The target is translation elongation factor-like protein from Candidatus Woesearchaeota archaeon.

Target sequence: MDEKELIGVVTHYFDKLGVCIIKLEKDIKIGDKIEFAVQEPFIQEVTSMQVEHKNVNEAKAGQEIGLKSDKQVHENNKVYRA

Starting antibody Fv, numbered sequentially along each chain: VH: QVQLVQSGAEVKKPGASVKVSCKASGYSFRSLEISWVRQAPGQGLEWMGVIAYMYSAEYAQKLQGRVTMTTDTSTSTAYMELRSLRSDDTAVYYCARAYGRTIVVWGQGTTVTVSS VL: DIQMTQSPSSLSASVGDRVTITCRASEDVSNYLSWYQQKPGKAPKLLIYAADNLETGVPSRFSGSGSGTDFTLTISSLQPEDFATYYCQQQYGRDTFGQGTKLEIK

Folding the sequences together gives this model.
């Protein structure tokens, strides 16, 4: 019915920093919209993301990225393209 | 059990740099969040900054521009480099592992002495 | 940054005394406050987290209370091994520590 593109999975959340780590299954770039599949799902735009402690404009499947999430997320939450 | 083992004592001259290492064991590397705290002789604890896995560090305002924190996930090691050393940078430097919002485990400390 | 003010800066007390150390934040930090004990030449040790939770292995004579801006560490019956300096730390914003309270045992 609804087919969502899985782009990655949250592997960790740093609560104080508001930063989540996502292991990517698909490429992503600045400007993409993503949906966090938490208890109350929410969408946000990727306005910044980091790989290895540095800002990047794009990231590839297989990489891990860090970005600030608008709301709290948890390990193993799925992330979809919105 | 989590342990943090720091590199040995350093003696430096003013204007030099120092890089302290902090090797973590007994933990998941994806949950690595290391704070750095220093303590000048006879003084209290001063927070220097924090670095988390994959994400950029946050530094104390007074140290902005002179400090760099990095990690190496392949060796489970965090690093703190302080540049343009002054005599008032003489202190014991601690790495400490935060979990959630709480600092739970402290390294043994690294003494850095800056003298002319 | 959020300023943390501890009182007193130092105190002397006898074994068996009840000791109270306070910590005041310059703004509301909810319950994001920890207490640490530091003995000479040693790294700090966590005693209390989230204002009133006792860390595993810490003796039950230690307790924490408070929320918002005013926090208290209490030692109900002072022991010789409690000679140390105590620090509070807020963890709501960028971490900051109180200036410390040196406890001397008479």
């Amino acid at each position: 019915m609804d087919e969502k593109e899985l782009i990655g999975v949250v592997t960790h959340y740093f609560d104080k920093l508001g930063v989540c780590i996502i292991k990517l299954e698909k490429d992503i770039k600045i400007g993409d919209k993503i949906e966090f599949a938490v208890q109350e799902p929410f969408i946000q735009e990727v306005t910044s993301m980091q790989v290895e402690h540095k800002n990047v404009n794009e990231a590839k499947a297989g990489q891990e990225i860090g970005l600030k999430s608008d709301k709290q997320v948890h390990e193993n939450n799925k992330v979809y393209r919105a | 059990q989590v342990q943090l083992v720091q590199s040995g004592a350093e003696v430096k001259k003013p204007g030099a740099s120092v890089k302290v290492s902090c090797k973590a064991s007994g933990y998941s590397f994806r949950s690595l969040e290391i704070s750095w705290v220093r303590q000048a002789p006879g003084q209290g604890l001063e927070w220097m900054g924090v670095i988390a896995y994959m994400y950029s560090a946050e530094y104390a305002q007074k140290l902005q521009g002179r400090v760099t924190m990095t990690t190496d996930t392949s060796t489970s090691t965090a690093y703190m480099e302080l540049r343009s050393l002054r005599s008032d940078d003489t202190a014991v430097y601690y790495c400490a592992r935060a979990y959630g919002r709480t600092i739970v485990v402290w390294g043994q400390g690294t003494t850095v002495t800056v003298s002319s | 940054d959020i300023q943390m003010t501890q009182s007193p800066s130092s105190l002397s007390a006898s074994v068996g005394d009840r000791v109270t150390i306070t910590c005041r934040a310059s703004e509301d930090v909810s319950n994001y406050l920890s207490w640490y004990q530091q003995k000479p030449g040693k790294a700090p040790k966590l005693l209390i987290y989230a204002a009133d939770n006792l860390e595993t292995g810490v003796p039950s004579r230690f307790s924490g209370s408070g929320s918002g801006t005013d926090f208290t560490l209490t030692i109900s019956s002072l022991q010789p091994e409690d000679f140390a300096t105590y620090y509070c730390q807020q963890q709501y914003g960028r971490d900051t520590f109180g200036q410390g309270t040196k406890l001397e045992i008479k």

All structures and outcomes here are computed, not measured in an assay.

## Step 1: VH Arg30Lys/Ala52Asn

Following VH Arg30Lys/Ala52Asn, the target is predicted to be bound far better than by the starting design. In CDR-H1, Lys30 only grazes target Glu64, with which arginine formed a salt bridge. In CDR-H2, Asn52 keeps alanine's packing on target Phe14 and adds a hydrogen bond from its backbone to target His53. VH Glu33 also gains bonds to the backbone of target Asp15 and Lys16. The new bonds may outweigh the lost bridge, but neither substitution is tested alone. Both carry forward.

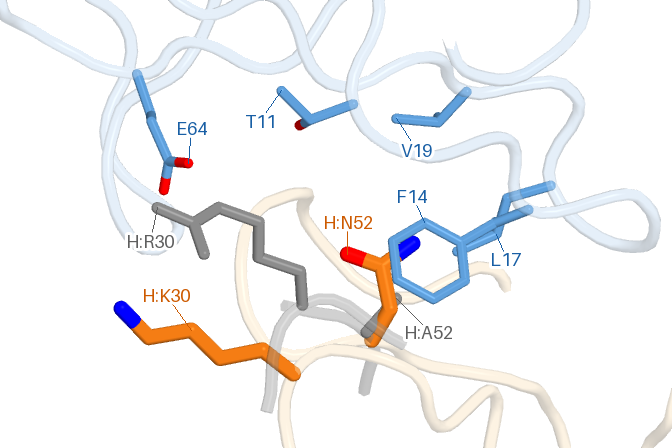
VH Arg30Lys/Ala52Asn near target Phe14 and Glu64, with old side chains gray, new ones orange and target residues blue. Each close-up shows one of several predicted models, with close polar atoms joined by dashes; the description keeps to bonds found in a majority of the models.

## Step 2: VH Ser31Gly/Tyr53Gly

VH Ser31Gly/Tyr53Gly yields a much looser predicted binder, with no reliable placement on the target. Ser31 in CDR-H1 had a backbone hydrogen bond to target His12. Tyr53 in CDR-H2 lay against target Phe14 and Ile21 and hydrogen-bonded to target His53 and Glu64. Glycine removes that ring and makes both loops more flexible, either of which could hurt.

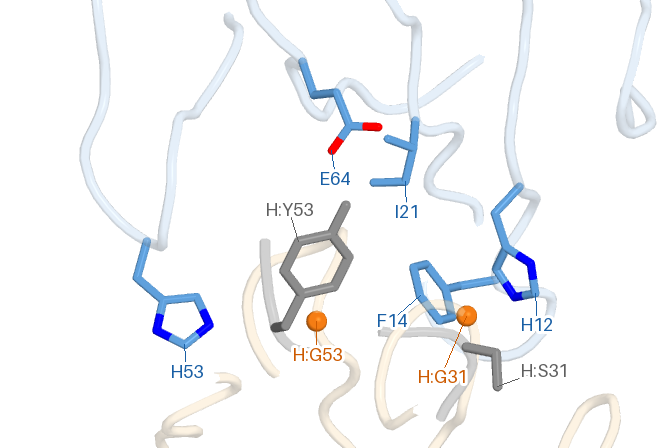
VH Ser31Gly/Tyr53Gly laid onto the earlier pose, near target His12, Phe14, Ile21 and Glu64.

## Step 3: VH Leu32Val/Val50Ile

The model estimates that VH Leu32Val/Val50Ile greatly diminishes binding, and it finds no convincing complex. Leu32 in CDR-H1 only brushed target Phe14, while Val50 in CDR-H2 rested on target Lys16 and Leu17. Isoleucine may crowd that spot, or branched valine may disturb CDR-H1, but the contacts don't settle it.

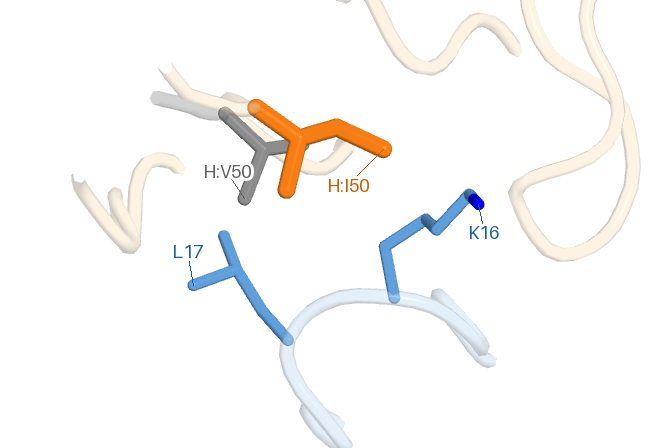
VH Val50Ile laid onto the earlier pose, beside target Lys16 and Leu17.

## Step 4: VH Tyr53His/Tyr55Arg

The VH Tyr53His/Tyr55Arg variant is one to drop, with far poorer predicted binding and an uncertain pose. Both CDR-H2 tyrosines change: Tyr53 covered target Phe14 and Ile21, and Tyr55 spanned target Val19, Gln50, Gly66, Leu67 and Lys68. Histidine offers a smaller, more polar ring, and arginine would probably bring positive charge close to target Lys68.

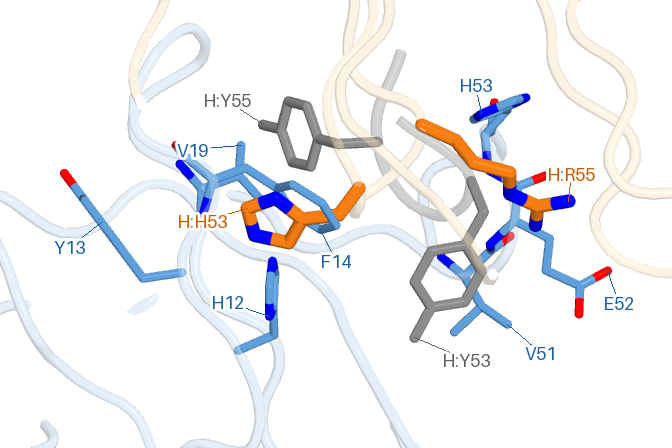
VH Tyr53His/Tyr55Arg laid onto the earlier pose, near target Phe14, Val19 and His53.

## Step 5: VH Leu32His/Tyr99Asp

Against the best design so far, VH Leu32His/Tyr99Asp wins on predicted affinity. His32 skims target Phe14 just as leucine did, and CDR-H3 position 99 makes no lasting contact either way. Nearby, VH Lys30 forms a salt bridge with target Glu64 and VH Tyr53 gains packing on target His12 and Glu64, while VH Glu33 loses its backbone partners. The benefit looks indirect, perhaps through loop positioning. Both substitutions are kept.

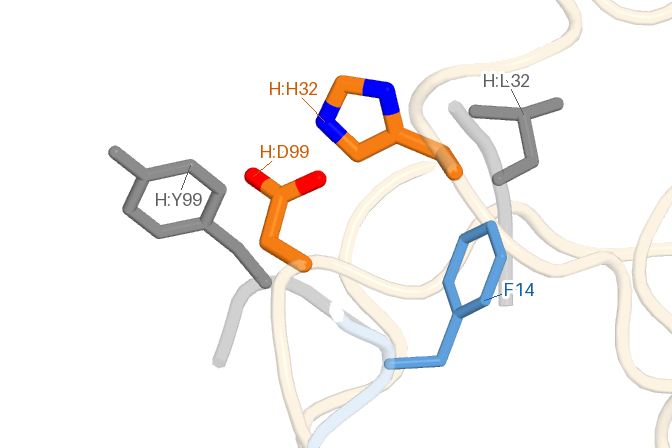
VH Leu32His/Tyr99Asp with target Phe14.

## Step 6: VH Tyr55Leu/Glu58Asp

With VH Tyr55Leu/Glu58Asp in place, modelled binding is much weaker than for the best design so far. Leu55 still reaches target Val19, Gln50 and Gly66 and adds a backbone bond to target His53, but misses target Leu67 and Lys68. Also in CDR-H2, the shorter Asp58 lets go of target Leu17. Lost reach is a plausible cause at both positions.

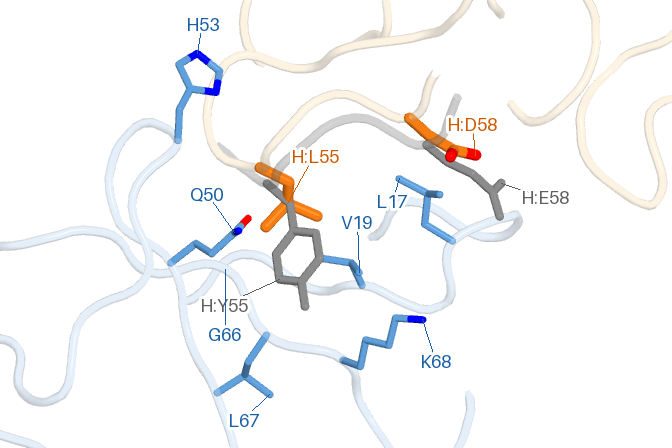
VH Tyr55Leu/Glu58Asp near target Leu17, Val19, Leu67 and Lys68.

## Step 7: VH Met54Leu/Ser56Asn

Following VH Met54Leu/Ser56Asn in CDR-H2, the target is expected to be bound far worse. Met54 nestled among target Ile21, Val51, Glu64 and Ile65 and paired backbone to backbone with target Glu52 and His53. Leucine retains only the Ile21 contact. Asn56 touches target Val19 but keeps just one of serine's two bonds to target Gln50. Flexible, unbranched methionine may let the loop sit close enough for its backbone to pair.

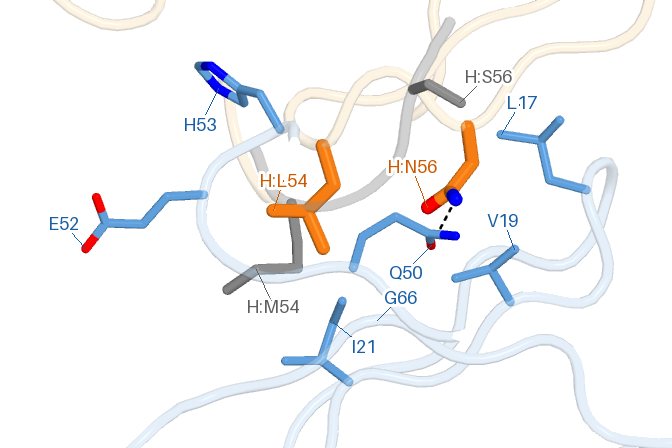
VH Met54Leu/Ser56Asn near target Ile21, Gln50, Glu52 and His53.

## Step 8: VH Asn52Val/Tyr55Arg

VH Asn52Val/Tyr55Arg gives a far looser predicted binder that the model cannot place with confidence. Valine puts a branched, nonpolar group where Asn52 met target Phe14, and arginine again replaces the ring stretching from target Val19 to Lys68. Arg55 is shared with step 4, which makes it a suspect, though it is never tested alone.

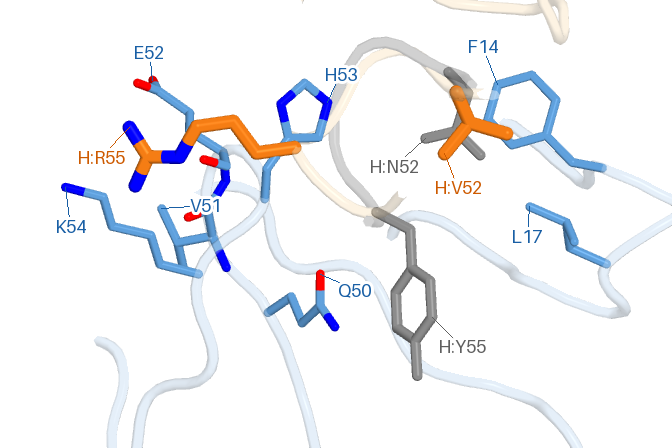
VH Asn52Val/Tyr55Arg laid onto the earlier pose, near target Phe14, Gln50 and His53.

## Step 9: VH Gly100Leu and VL Asp95Glu

The model estimates that VH Gly100Leu with VL Asp95Glu sharply reduces binding, leaving no dependable pose. Gly100 had no persistent target contact, but CDR-H3 may need its small size or backbone freedom. Asp95 in CDR-L3 formed a salt bridge with target Lys16, and glutamate moves that charge one carbon further out.

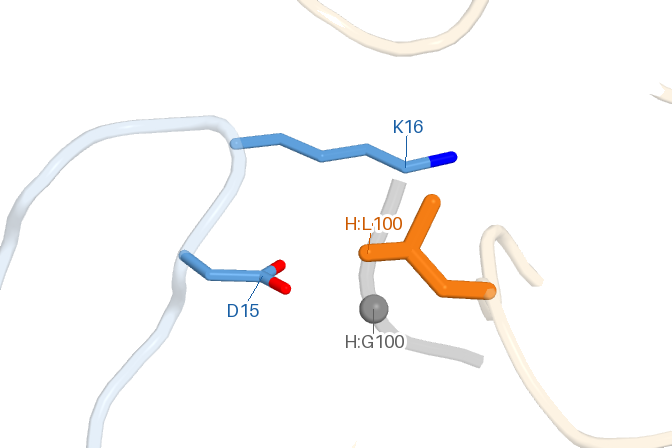
VH Gly100Leu with target Asp15 and Lys16.

## Step 10: VH Ser31His/Asn52Trp

The VH Ser31His/Asn52Trp variant is a drop, predicted to bind far worse and without a settled pose. Ser31 lightly touched target His12 and Phe14, while Asn52 sat against target Phe14 and bonded to target His53. Both become rings, and tryptophan in particular may be too bulky for this part of CDR-H2.

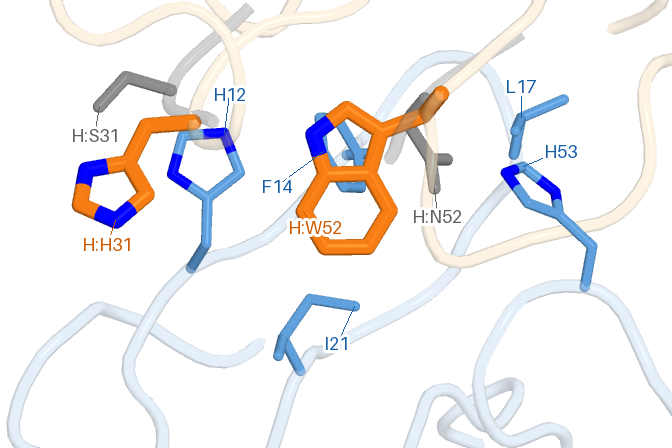
VH Ser31His/Asn52Trp near target His12, Phe14 and His53.

## Step 11: VH His32Trp/Tyr53Ser

Against the best design so far, VH His32Trp/Tyr53Ser loses heavily on predicted affinity. Trp32 still only grazes target Phe14. Ser53 gives up tyrosine's packing on target His12, Phe14, Ile21 and Glu64, along with both hydrogen bonds. The salt bridge from VH Arg101 to target Asp15 also disappears. As in step 2, the missing ring is a likely contributor.

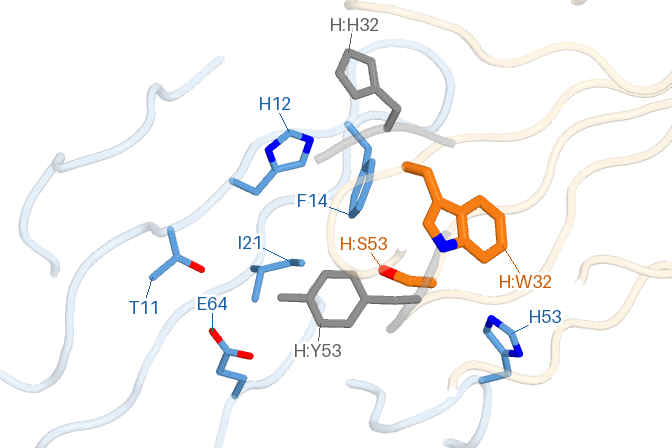
VH His32Trp/Tyr53Ser near target His12, Phe14, Ile21 and Glu64.

## Step 12: VH Ser31Tyr/Asn52Leu/Gly100Lys and VL Gly93Ser

With VH Ser31Tyr/Asn52Leu/Gly100Lys and VL Gly93Ser in place, computed binding is much weaker. Tyr31 gains target Thr11 and His12, Leu52 adds packing on target Leu17 and Val19, and Lys100 finds no steady partner. In CDR-L3, Ser93 loses glycine's backbone bond to target Lys16, and VH Met54 stops pairing with target Glu52. The extra packing apparently cannot offset the lost bonds or possible strain from replacing two glycines.

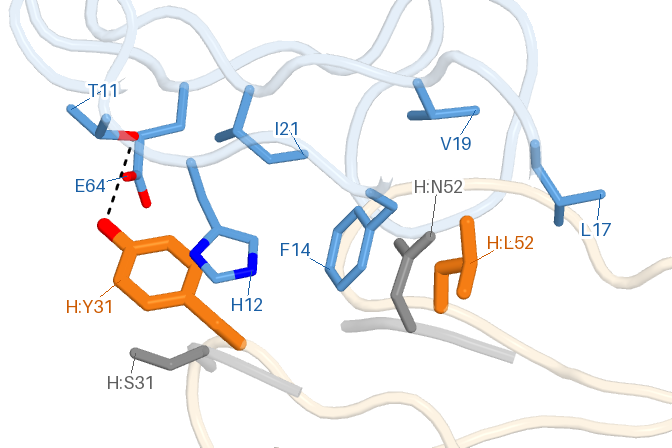
VH Ser31Tyr/Asn52Leu near target Thr11, His12, Leu17 and Val19.

## Step 13: VH Ser31Asp/Ile51Asp

Following VH Ser31Asp/Ile51Asp, the target is predicted to be bound worse than by the best design so far. Asp31 packs against target His12 and bonds to it through its backbone. In CDR-H2, Asp51 trades isoleucine's packing on target His53 for a hydrogen bond. VH Thr71 loses that histidine too, and the VH Lys30 salt bridge goes. Extra negative charge may be unwelcome near target Glu52 and Glu64.

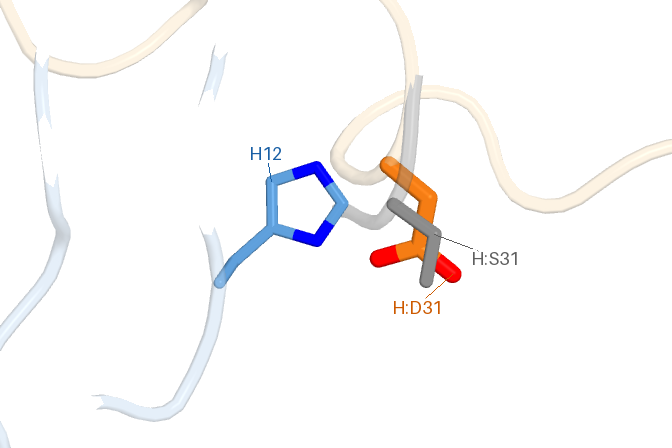
VH Ser31Asp beside target His12.

## Step 14: VH Ser31Lys/Ala57Pro/Ala98Leu/Ile103Met

VH Ser31Lys/Ala57Pro/Ala98Leu/Ile103Met yields a tighter predicted binder. Lys31 engages target His12 much as Asp31 did, so that contact alone is unlikely to explain it. In CDR-H3, Leu98 reaches target Lys16, which alanine did not. Pro57 in CDR-H2 and Met103 in CDR-H3 make no stable contact, though proline may stiffen its loop. VH Glu33 now bonds to the backbone of target Lys16 and Leu17, while the VH Lys30 bridge and some VH Tyr53 packing are lost. All four carry forward and share the credit.

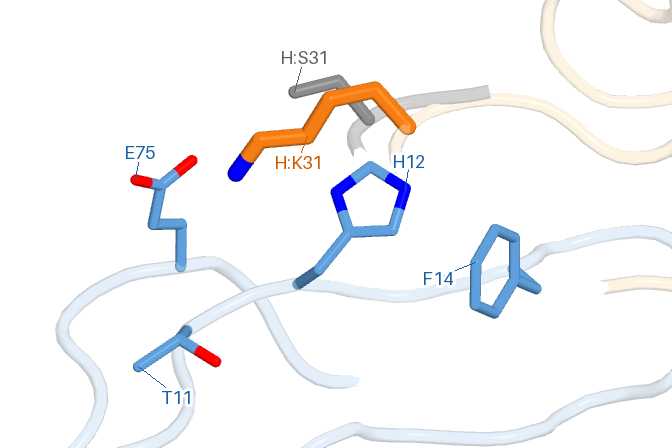
VH Ser31Lys near target Thr11, His12, Phe14 and Glu75.

## Step 15: VH Lys31Gln/His32Tyr/Asn52Trp/Ser56Tyr

The model estimates that VH Lys31Gln/His32Tyr/Asn52Trp/Ser56Tyr greatly weakens binding, and no trustworthy pose emerges. Lys31 held target His12, His32 brushed target His12 and Phe14, and Ser56 bonded twice to target Gln50. Trp52 returns from step 10, now with a second large ring in CDR-H2, so crowding is a reasonable guess.

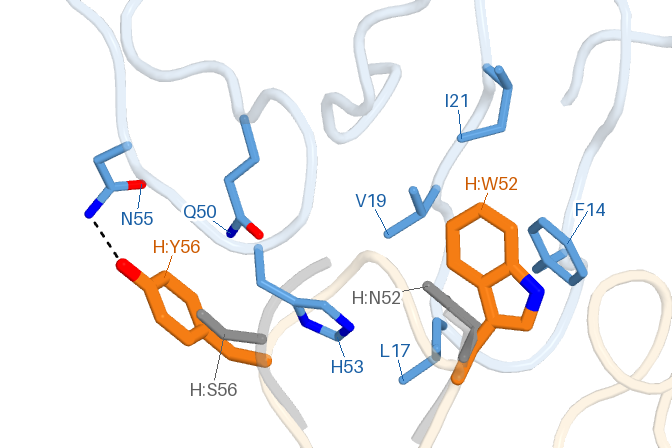
VH Asn52Trp/Ser56Tyr near target Phe14, Gln50 and His53.

## Step 16: VH Met54Ile and VL Asp95Glu

The variant with VH Met54Ile and VL Asp95Glu is a drop, with weaker predicted binding. Ile54 keeps most of methionine's packing and adds target Gly66, but loses target Val51 and the backbone pairing with target Glu52. Glu95 touches target Lys16 without forming the salt bridge. This variant still finds a pose, hinting that VH Leu100 contributed in step 9, although the backgrounds differ.

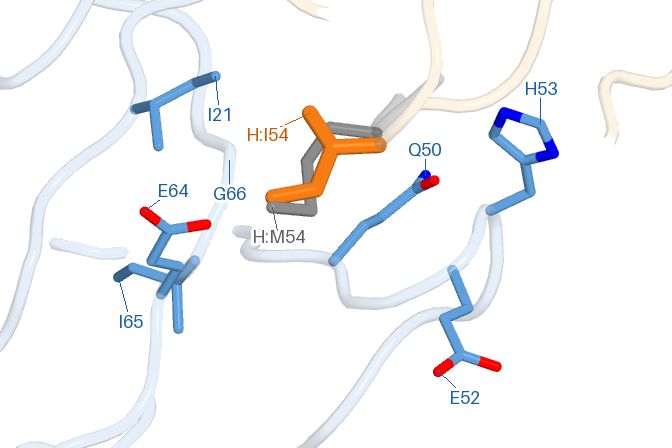
VH Met54Ile near target Ile21, Glu52, His53 and Gly66.

## Step 17: VH Glu33Ser/Glu58Thr

Against the best design so far, VH Glu33Ser/Glu58Thr loses by a wide margin on predicted affinity. Glu33 in CDR-H1 packed on target Phe14, Lys16 and Leu17 and bonded to the backbone of the latter two. Serine makes only glancing contact, and VH Val50 also loses target Lys16. Position 58 brushes target Leu17 either way, so the shortened side chain at 33 is the likelier cause.

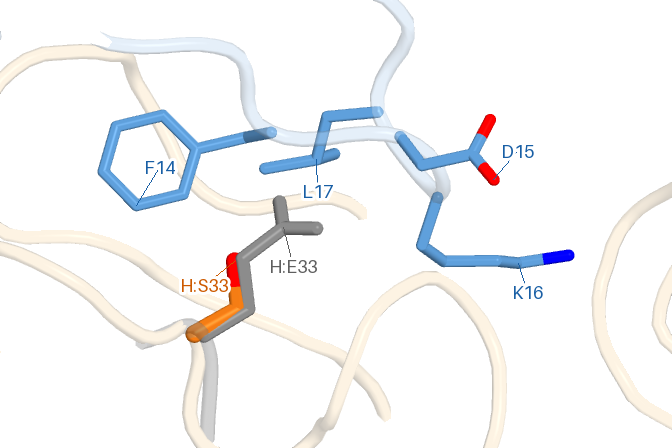
VH Glu33Ser near target Phe14, Lys16 and Leu17.

## What this target wants

The best design comes from step 14 and is predicted to bind far better than the start, with a confidently modelled interface. It carries VH Arg30Lys/Ser31Lys/Leu32His/Ala52Asn/Ala57Pro/Ala98Leu/Tyr99Asp/Ile103Met and an unchanged VL.

Final sequence: VH: QVQLVQSGAEVKKPGASVKVSCKASGYSFKKHEISWVRQAPGQGLEWMGVINYMYSPEYAQKLQGRVTMTTDTSTSTAYMELRSLRSDDTAVYYCARLDGRTMVVWGQGTTVTVSS VL: DIQMTQSPSSLSASVGDRVTITCRASEDVSNYLSWYQQKPGKAPKLLIYAADNLETGVPSRFSGSGSGTDFTLTISSLQPEDFATYYCQQQYGRDTFGQGTKLEIK

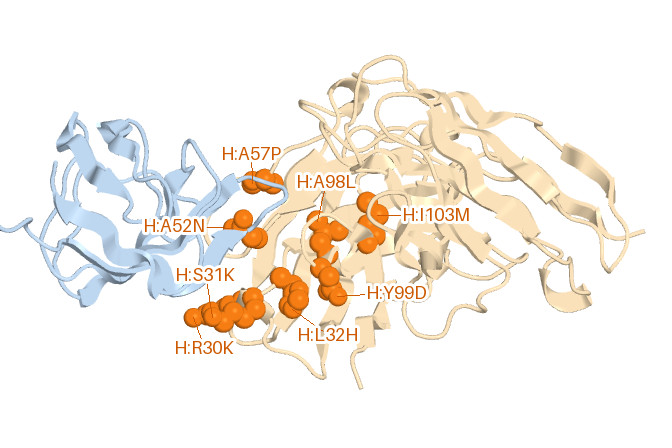
The final complex, with the target pale blue, the binder pale orange and side chains that differ from the start as orange spheres.

Substitutions were always tested in groups, so single-position preferences are inferences. In CDR-H2, the predictions favor tyrosines at VH 53 and 55, covering target Phe14 and the patch from Val19 to Lys68. Between them belongs an unbranched methionine whose backbone pairs with target Glu52 and His53. They also favor nonpolar VH Ile51 against target His53, compact VH Asn52, and small VH Ser56 bonding to target Gln50.

Around target Asp15, Lys16 and Leu17, they favor VH Glu33 reaching the backbone, VH Val50 and Leu98 for packing, VH Arg101 and VL Asp95 for salt bridges, and glycines at VH 100 and VL 93.

They argue against replacing either tyrosine, branching VH 54, shortening VH 33, or putting large rings at VH 52 and 56. Added contacts alone are a poor guide, especially when backbone hydrogen bonds are lost in exchange.